# Reading a minibinder's interface with a DUF6457 domain-containing protein

The binder covers a mostly helical, largely hydrophobic surface of its target, a DUF6457 domain-containing protein. Structures and outcomes here are all computed, with no laboratory measurement behind them.

Target sequence: MTDQPDEPANDLQAWSDEVCRELGIAPDYDLGEILDAARDVAHAVARPAAPLTAFLVGYAAATAGGTGGDVSDALRRVRDLASRRP

Starting binder, 72 residues: SNEEDEAMEELTAKQTADLAFGLAMAIFSDDKKAQKKIQKMLKKLIRKFKKLGDYDMANVTQAILNFVFGPQ

Co-folded model of the target and the binder:
Amino acid sequence: MTDQPDEPANDLQAWSDEVCRELGIAPDYDLGEILDAARDVAHAVARPAAPLTAFLVGYAAATAGGTGGDVSDALRRVRDLASRRP
Amino acid sequence: SNEEDEAMEELTAKQTADLAFGLAMAIFSDDKKAQKKIQKMLKKLIRKFKKLGDYDMANVTQAILNFVFGPQ
Repeated sequence: MTDQPDEPANDLQAWSDEVCRELGIAPDYDLGEILDAARDVAHAVARPAAPLTAFLVGYAAATAGGTGGDVSDALRRVRDLASRRP
Repeated sequence: SNEEDEAMEELTAKQTADLAFGLAMAIFSDDKKAQKKIQKMLKKLIRKFKKLGDYDMANVTQAILNFVFGPQ
């Protein structure tokens, strides 16, 4: 959560930007929030849970309205769930 | 080296999470071209996970593709 790593983090942001342009998405959400939630889930559950949860967050946000606020809300909920793991 | 493998594994896992989120968005926007492009990208990441010996990540990524597109 400090500085992003050098060139690999820039590559990931550039990748996400390219995907959003290809998909016709004007992103209302922050890539860092998605990746932070994925990391929390990987630590709390298992590494494979991270991409599954990212998919489910996208699904939940889209059915709720598809806004960046819906994305942030879904991410907060799954991070809370991960933090409460016994 | 182990450091290079760990860095590649972490990058690949982050790319996979990003694309899985994007796939859900592409489904609900009914963007078939984006879905196919993401499918191709995820297939490449599955091969990277297998090359790195991370079969758990390869398997979950394949399961997401099977759920969305049917068994491959």

Each trial edits the parent, meaning the best design so far, and only an improvement replaces it. Residues belong to the binder unless marked as the target's.

## Trial 1

Are F28→Q and M57→E likely to strengthen binding?

Prediction: No, they probably weaken it. In the parent, F28 in helix 1 rests against target Y59, A62 and T63, and M57 in helix 3 against target R47, P48 and P51. Polar replacements may suit these patches poorly, but the variant cannot be placed reliably, so its contacts are unknown.

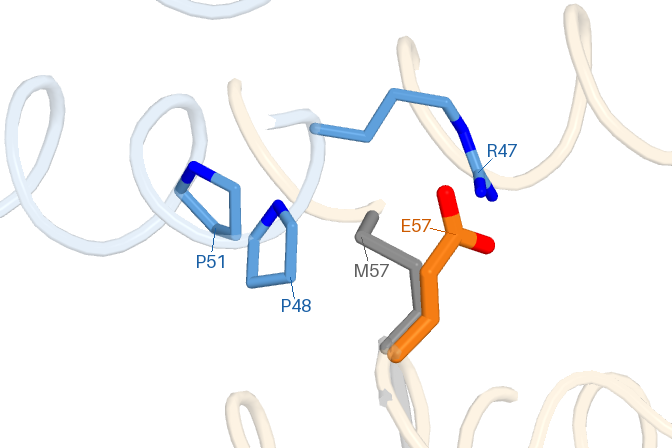
M57→E overlaid on the parent's pose near target R47, P48 and P51, with the old side chain gray, the new orange and target residues blue. Dashes in these pictures mark polar contacts in a single prediction; the discussion ignores those that don't recur across predictions.

## Trial 2

Can the variant with A24→G and F28→A out-bind the parent?

Prediction: Yes, by a large computed margin. In helix 1, G24 only grazes target F55, G58 and Y59, where alanine packed, and A28 keeps target Y59 and A62 but not T63. Less bulk may let the helix settle, since M25 now reaches target A62 and I27 reaches target Y59. Both edits carry forward, sharing the credit.

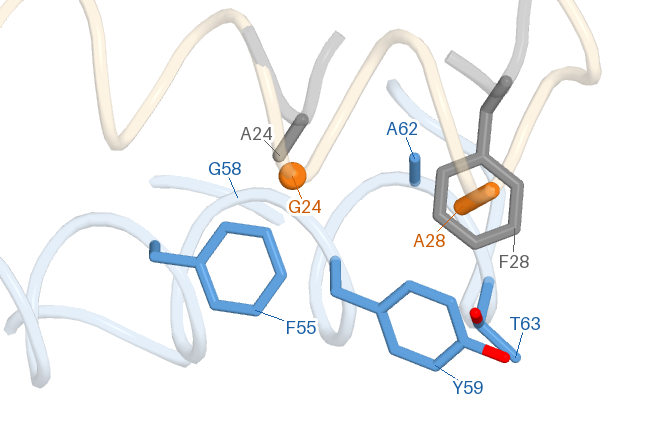
F28→A and A24→G beside target F55, G58, Y59, A62 and T63.

## Trial 3

With F21→Y and L23→I, does the binder hold more tightly or more loosely than the parent?

Prediction: Far more loosely, as modelled. F21 in helix 1 occupies a pocket of target Y29, I34, A54, V57, G58 and V71. Tyrosine leaves much of it and hydrogen-bonds to the backbone of target G66, the pose shifts, and I23 nearly loses target F55. The pocket may reject a hydroxyl, though either edit could be responsible.

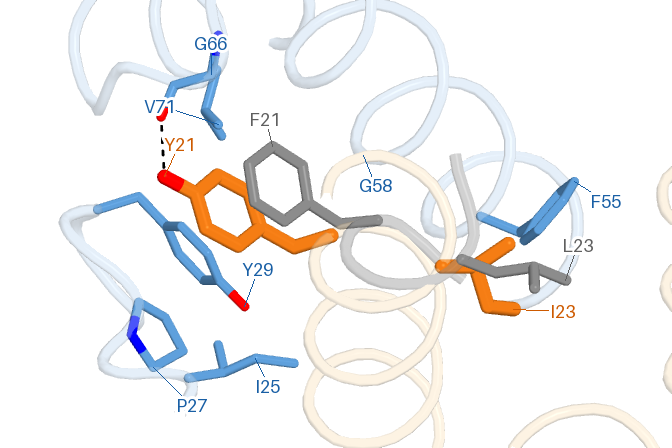
F21→Y and L23→I, with the parent overlaid on the new pose, near target Y29, F55, G66 and V71.

## Trial 4

Are A17→V and A34→I a help, a hindrance or neither?

Prediction: A help to predicted binding. Both alanines scarcely reach the target. V17 in helix 1 now nestles among target L35, A38, A50 and P51, while I34 in helix 2 meets target L23. The added hydrophobic bulk plausibly fills gaps, and both edits carry forward.

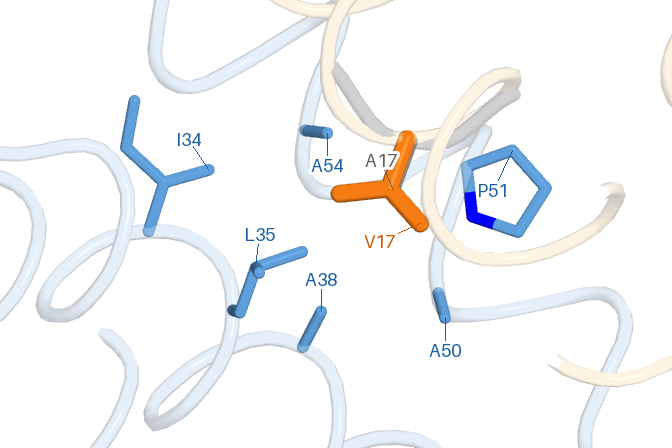
A17→V among target L35, A38, A50 and P51.

## Trial 5

Does G22→L strengthen the binder's hold?

Prediction: Yes, modelled binding strengthens. Glycine makes no consistent contact, whereas leucine lies against target Y29, which M25 gives up. Leucine may also steady helix 1, being a better helix former. The edit carries forward.

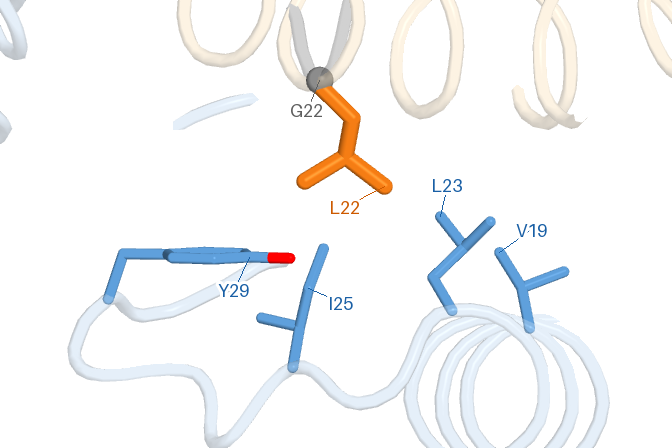
G22→L near target V19, L23, I25 and Y29.

## Trial 6

Is A20→L likely to strengthen binding?

Prediction: No, it is probably neutral. Either side chain touches target P51 and F55 from helix 1. V17 and I64 lose target P51 while other contacts form, suggesting that the bulk merely redistributes packing.

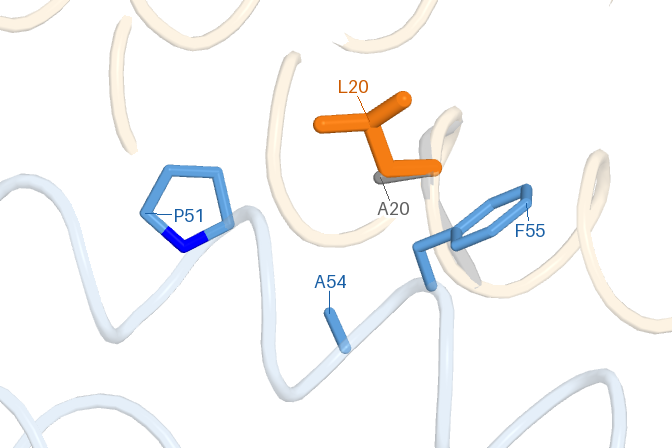
A20→L beside target P51, A54 and F55.

## Trial 7

Can the variant with A20→M and I27→V out-bind the parent?

Prediction: No, a tie is expected. M20 still meets target P51 and F55, and V27 still meets target Y59, while a few neighboring contacts lapse. Again, enlarging position 20 appears to add little.

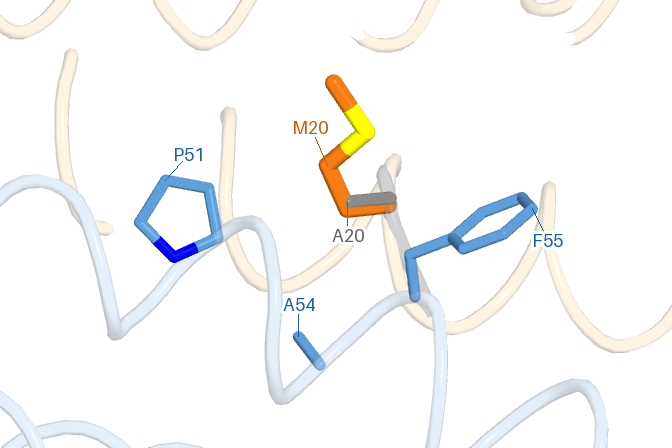
A20→M beside target P51, A54 and F55.

## Trial 8

Do K14→V and Q15→V make binding tighter or looser?

Prediction: Looser, by computation. Position 14 keeps target L12 and L35, and position 15 keeps target W15. However, L11 loses target L12, and D18 and L19 lose their packing against target W15. Adjacent valines, branched close to the backbone, may unsettle helix 1.

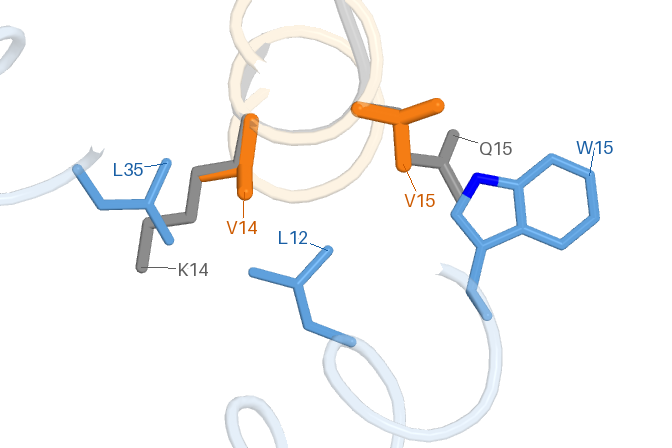
K14→V and Q15→V near target L12, W15 and L35.

## Trial 9

What is the verdict on K14→W with G24→T: help, hindrance or neither?

Prediction: A hindrance to modelled binding. W14 adds target A38 and R39 to lysine's contacts, and T24 presses on target F55, G58 and Y59, which glycine only skims. Yet L11, V17 and A20 each lose a contact, so either larger residue may prop the helix away.

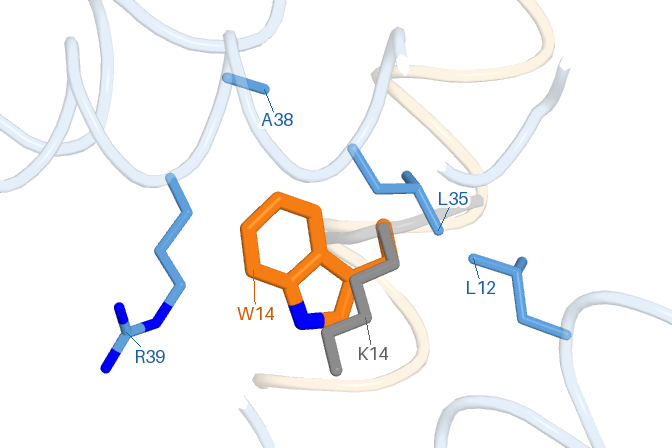
K14→W beside target L12, L35, A38 and R39.

## Trial 10

Does M25→K strengthen the binder's hold?

Prediction: No, predicted binding gets weaker. Lysine keeps methionine's contacts with target G58 and A62 and adds a salt bridge to target D28. Stripping water from a charge beside this nonpolar patch may cost more than the bridge repays.

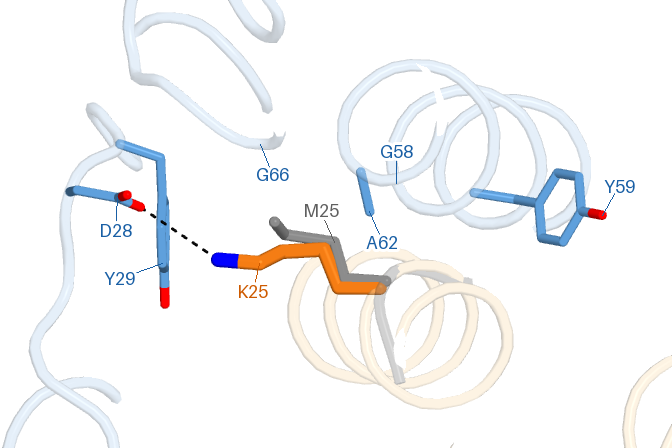
M25→K near target D28, G58 and A62.

## Trial 11

Are L19→K and D54→I likely to strengthen binding?

Prediction: No, they probably weaken it greatly. Where L19 in helix 1 leans on target W15, lysine brings a charge beside target W15 and V19. In the loop, isoleucine cannot keep the salt bridge from D54 to target R47, and E9 loses its bridge too. Either change could explain the drop.

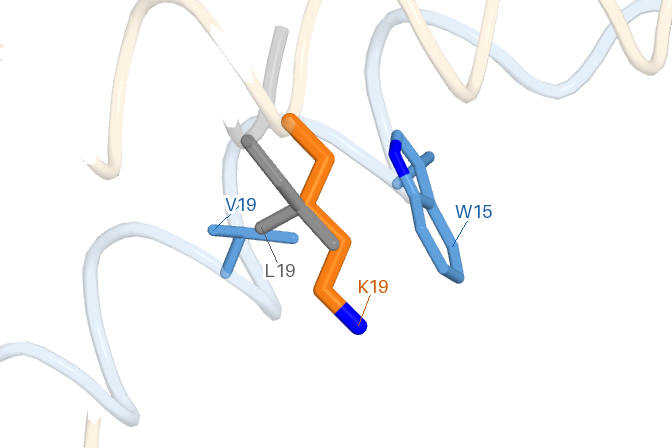
L19→K beside target W15 and V19.

## Trial 12

Can the D18→Y variant out-bind the parent?

Prediction: No, it is predicted to tie. D18 in helix 1 touches target W15 and L31 and hydrogen-bonds to target S16. Tyrosine drops that bond but spreads onto target C20, Y29 and I34, apparently without net benefit.

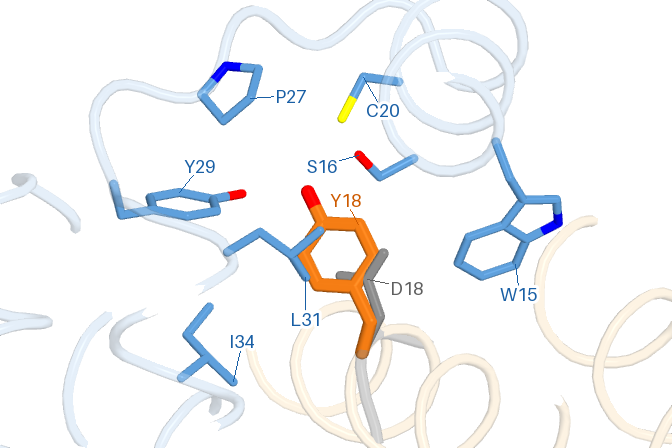
D18→Y among target W15, S16, C20, Y29, L31 and I34.

## Trial 13

With E9→Q and D54→E, is binding tighter or looser than the parent's?

Prediction: Neither; computed binding is about the same. Q9 in helix 1 gives up the salt bridge to target R47, while E54 preserves the loop's bridge. One acidic partner may be enough for this arginine.

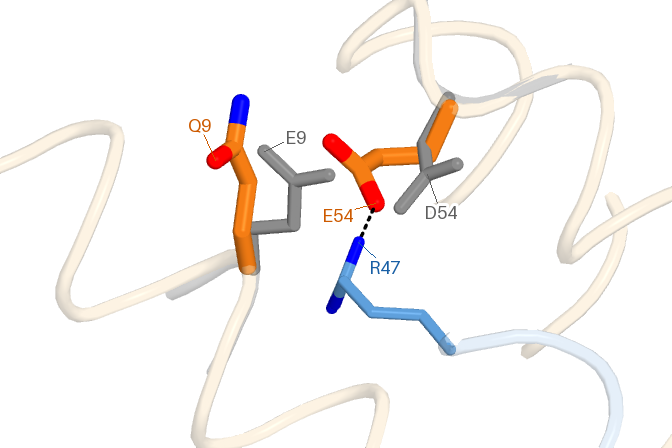
D54→E and E9→Q around target R47.

## Trial 14

Do Q15→M and M25→Y help, hinder or do neither?

Prediction: Neither, as modelled. M15 stays on target W15. Y25 retains target G58 and A62, reaches target P27 and hydrogen-bonds to the backbone of target G66. These added contacts do not explain the tie.

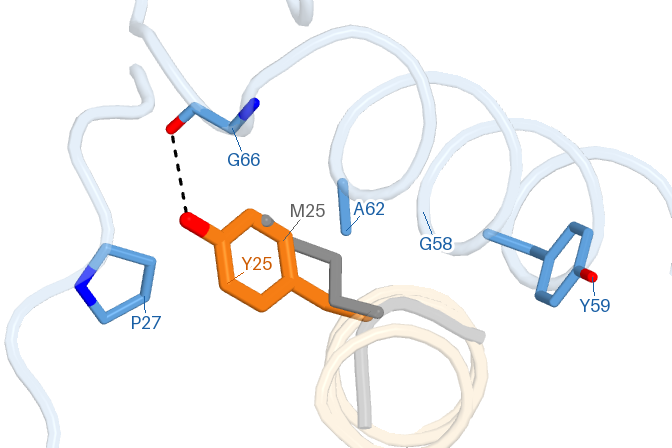
M25→Y near target P27, G58, A62 and G66.

## Trial 15

Do F21→V and I64→P strengthen the binder's hold?

Prediction: No, binding is expected to weaken. Of the phenylalanine's pocket, V21 reaches only target I34 and A54. P64 keeps target L52 and F55 but loses target P51. An underfilled pocket, a proline distorting helix 3, or both may be responsible.

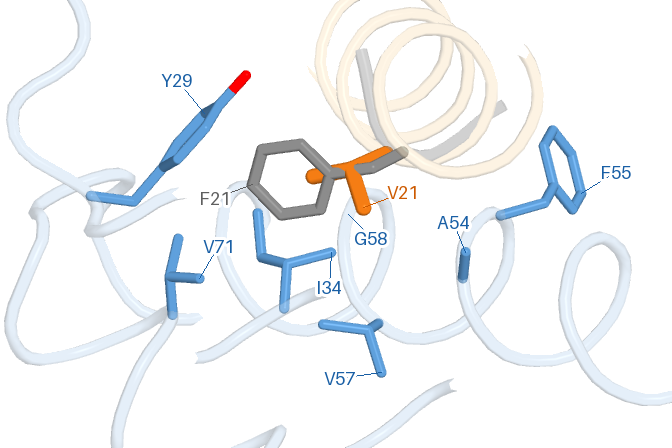
F21→V among target Y29, I34, A54, V57, G58 and V71.

## Trial 16

Is D18→A likely to strengthen binding?

Prediction: No, it is probably neutral. Alanine keeps target W15 but loses target L31 and the hydrogen bond to target S16. Since tyrosine also ties, that bond seems dispensable.

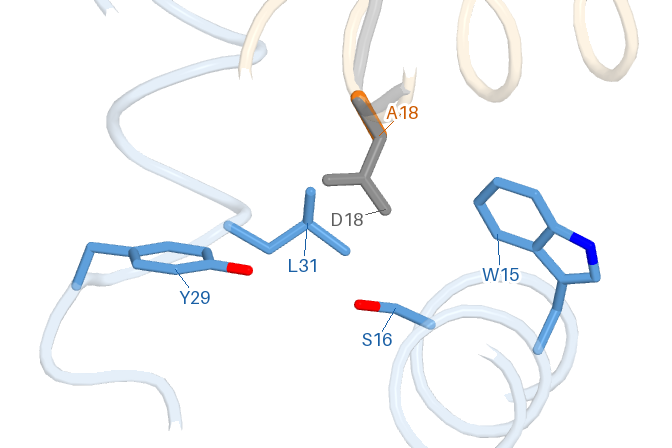
D18→A near target W15, S16, Y29 and L31.

## Trial 17

Can the L11→M variant out-bind the parent?

Prediction: No, the computed result is a tie. Both side chains rest on target L12 from helix 1, and their similar size and hydrophobicity probably make them interchangeable.

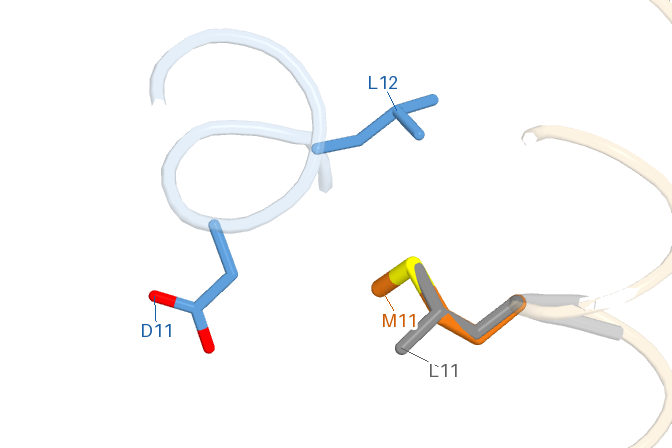
L11→M beside target D11 and L12.

## What this target wants

The best design comes from trial 5 and carries A17→V, G22→L, A24→G, F28→A and A34→I. It is predicted to bind far better than the start, with a confidently modelled interface.

Final binder: SNEEDEAMEELTAKQTVDLAFLLGMAIASDDKKIQKKIQKMLKKLIRKFKKLGDYDMANVTQAILNFVFGPQ

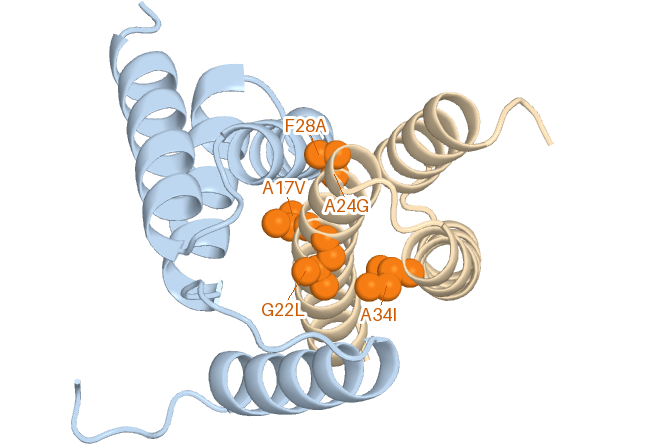
The final complex, with the target pale blue, the binder pale orange and side chains that differ from the start as orange spheres.

Helix 1 carries most of the interface. The predictions favor phenylalanine at 21 in the hydrophobic pocket, leucine at 22 against target Y29, and small residues together at 24 and 28, facing the helix around target Y59. They also favor pairing valine at 17 with isoleucine at 34. Helix 3 adds hydrophobic cover, with I64, F67 and V68 on target F55.

The predictions further support uncharged side chains at 25 and, less certainly, at 19, with an acidic partner for target R47. Positions 11, 18 and 20 accept the replacements tried without gain. Lysine at 25 is disfavored on its own. Other warnings come only from paired edits: tyrosine or valine at 21, valines at 14 and 15, added bulk at 14 and 24, polar residues at 28 and 57, lysine at 19 with loss of the acid at 54, and proline within helix 3.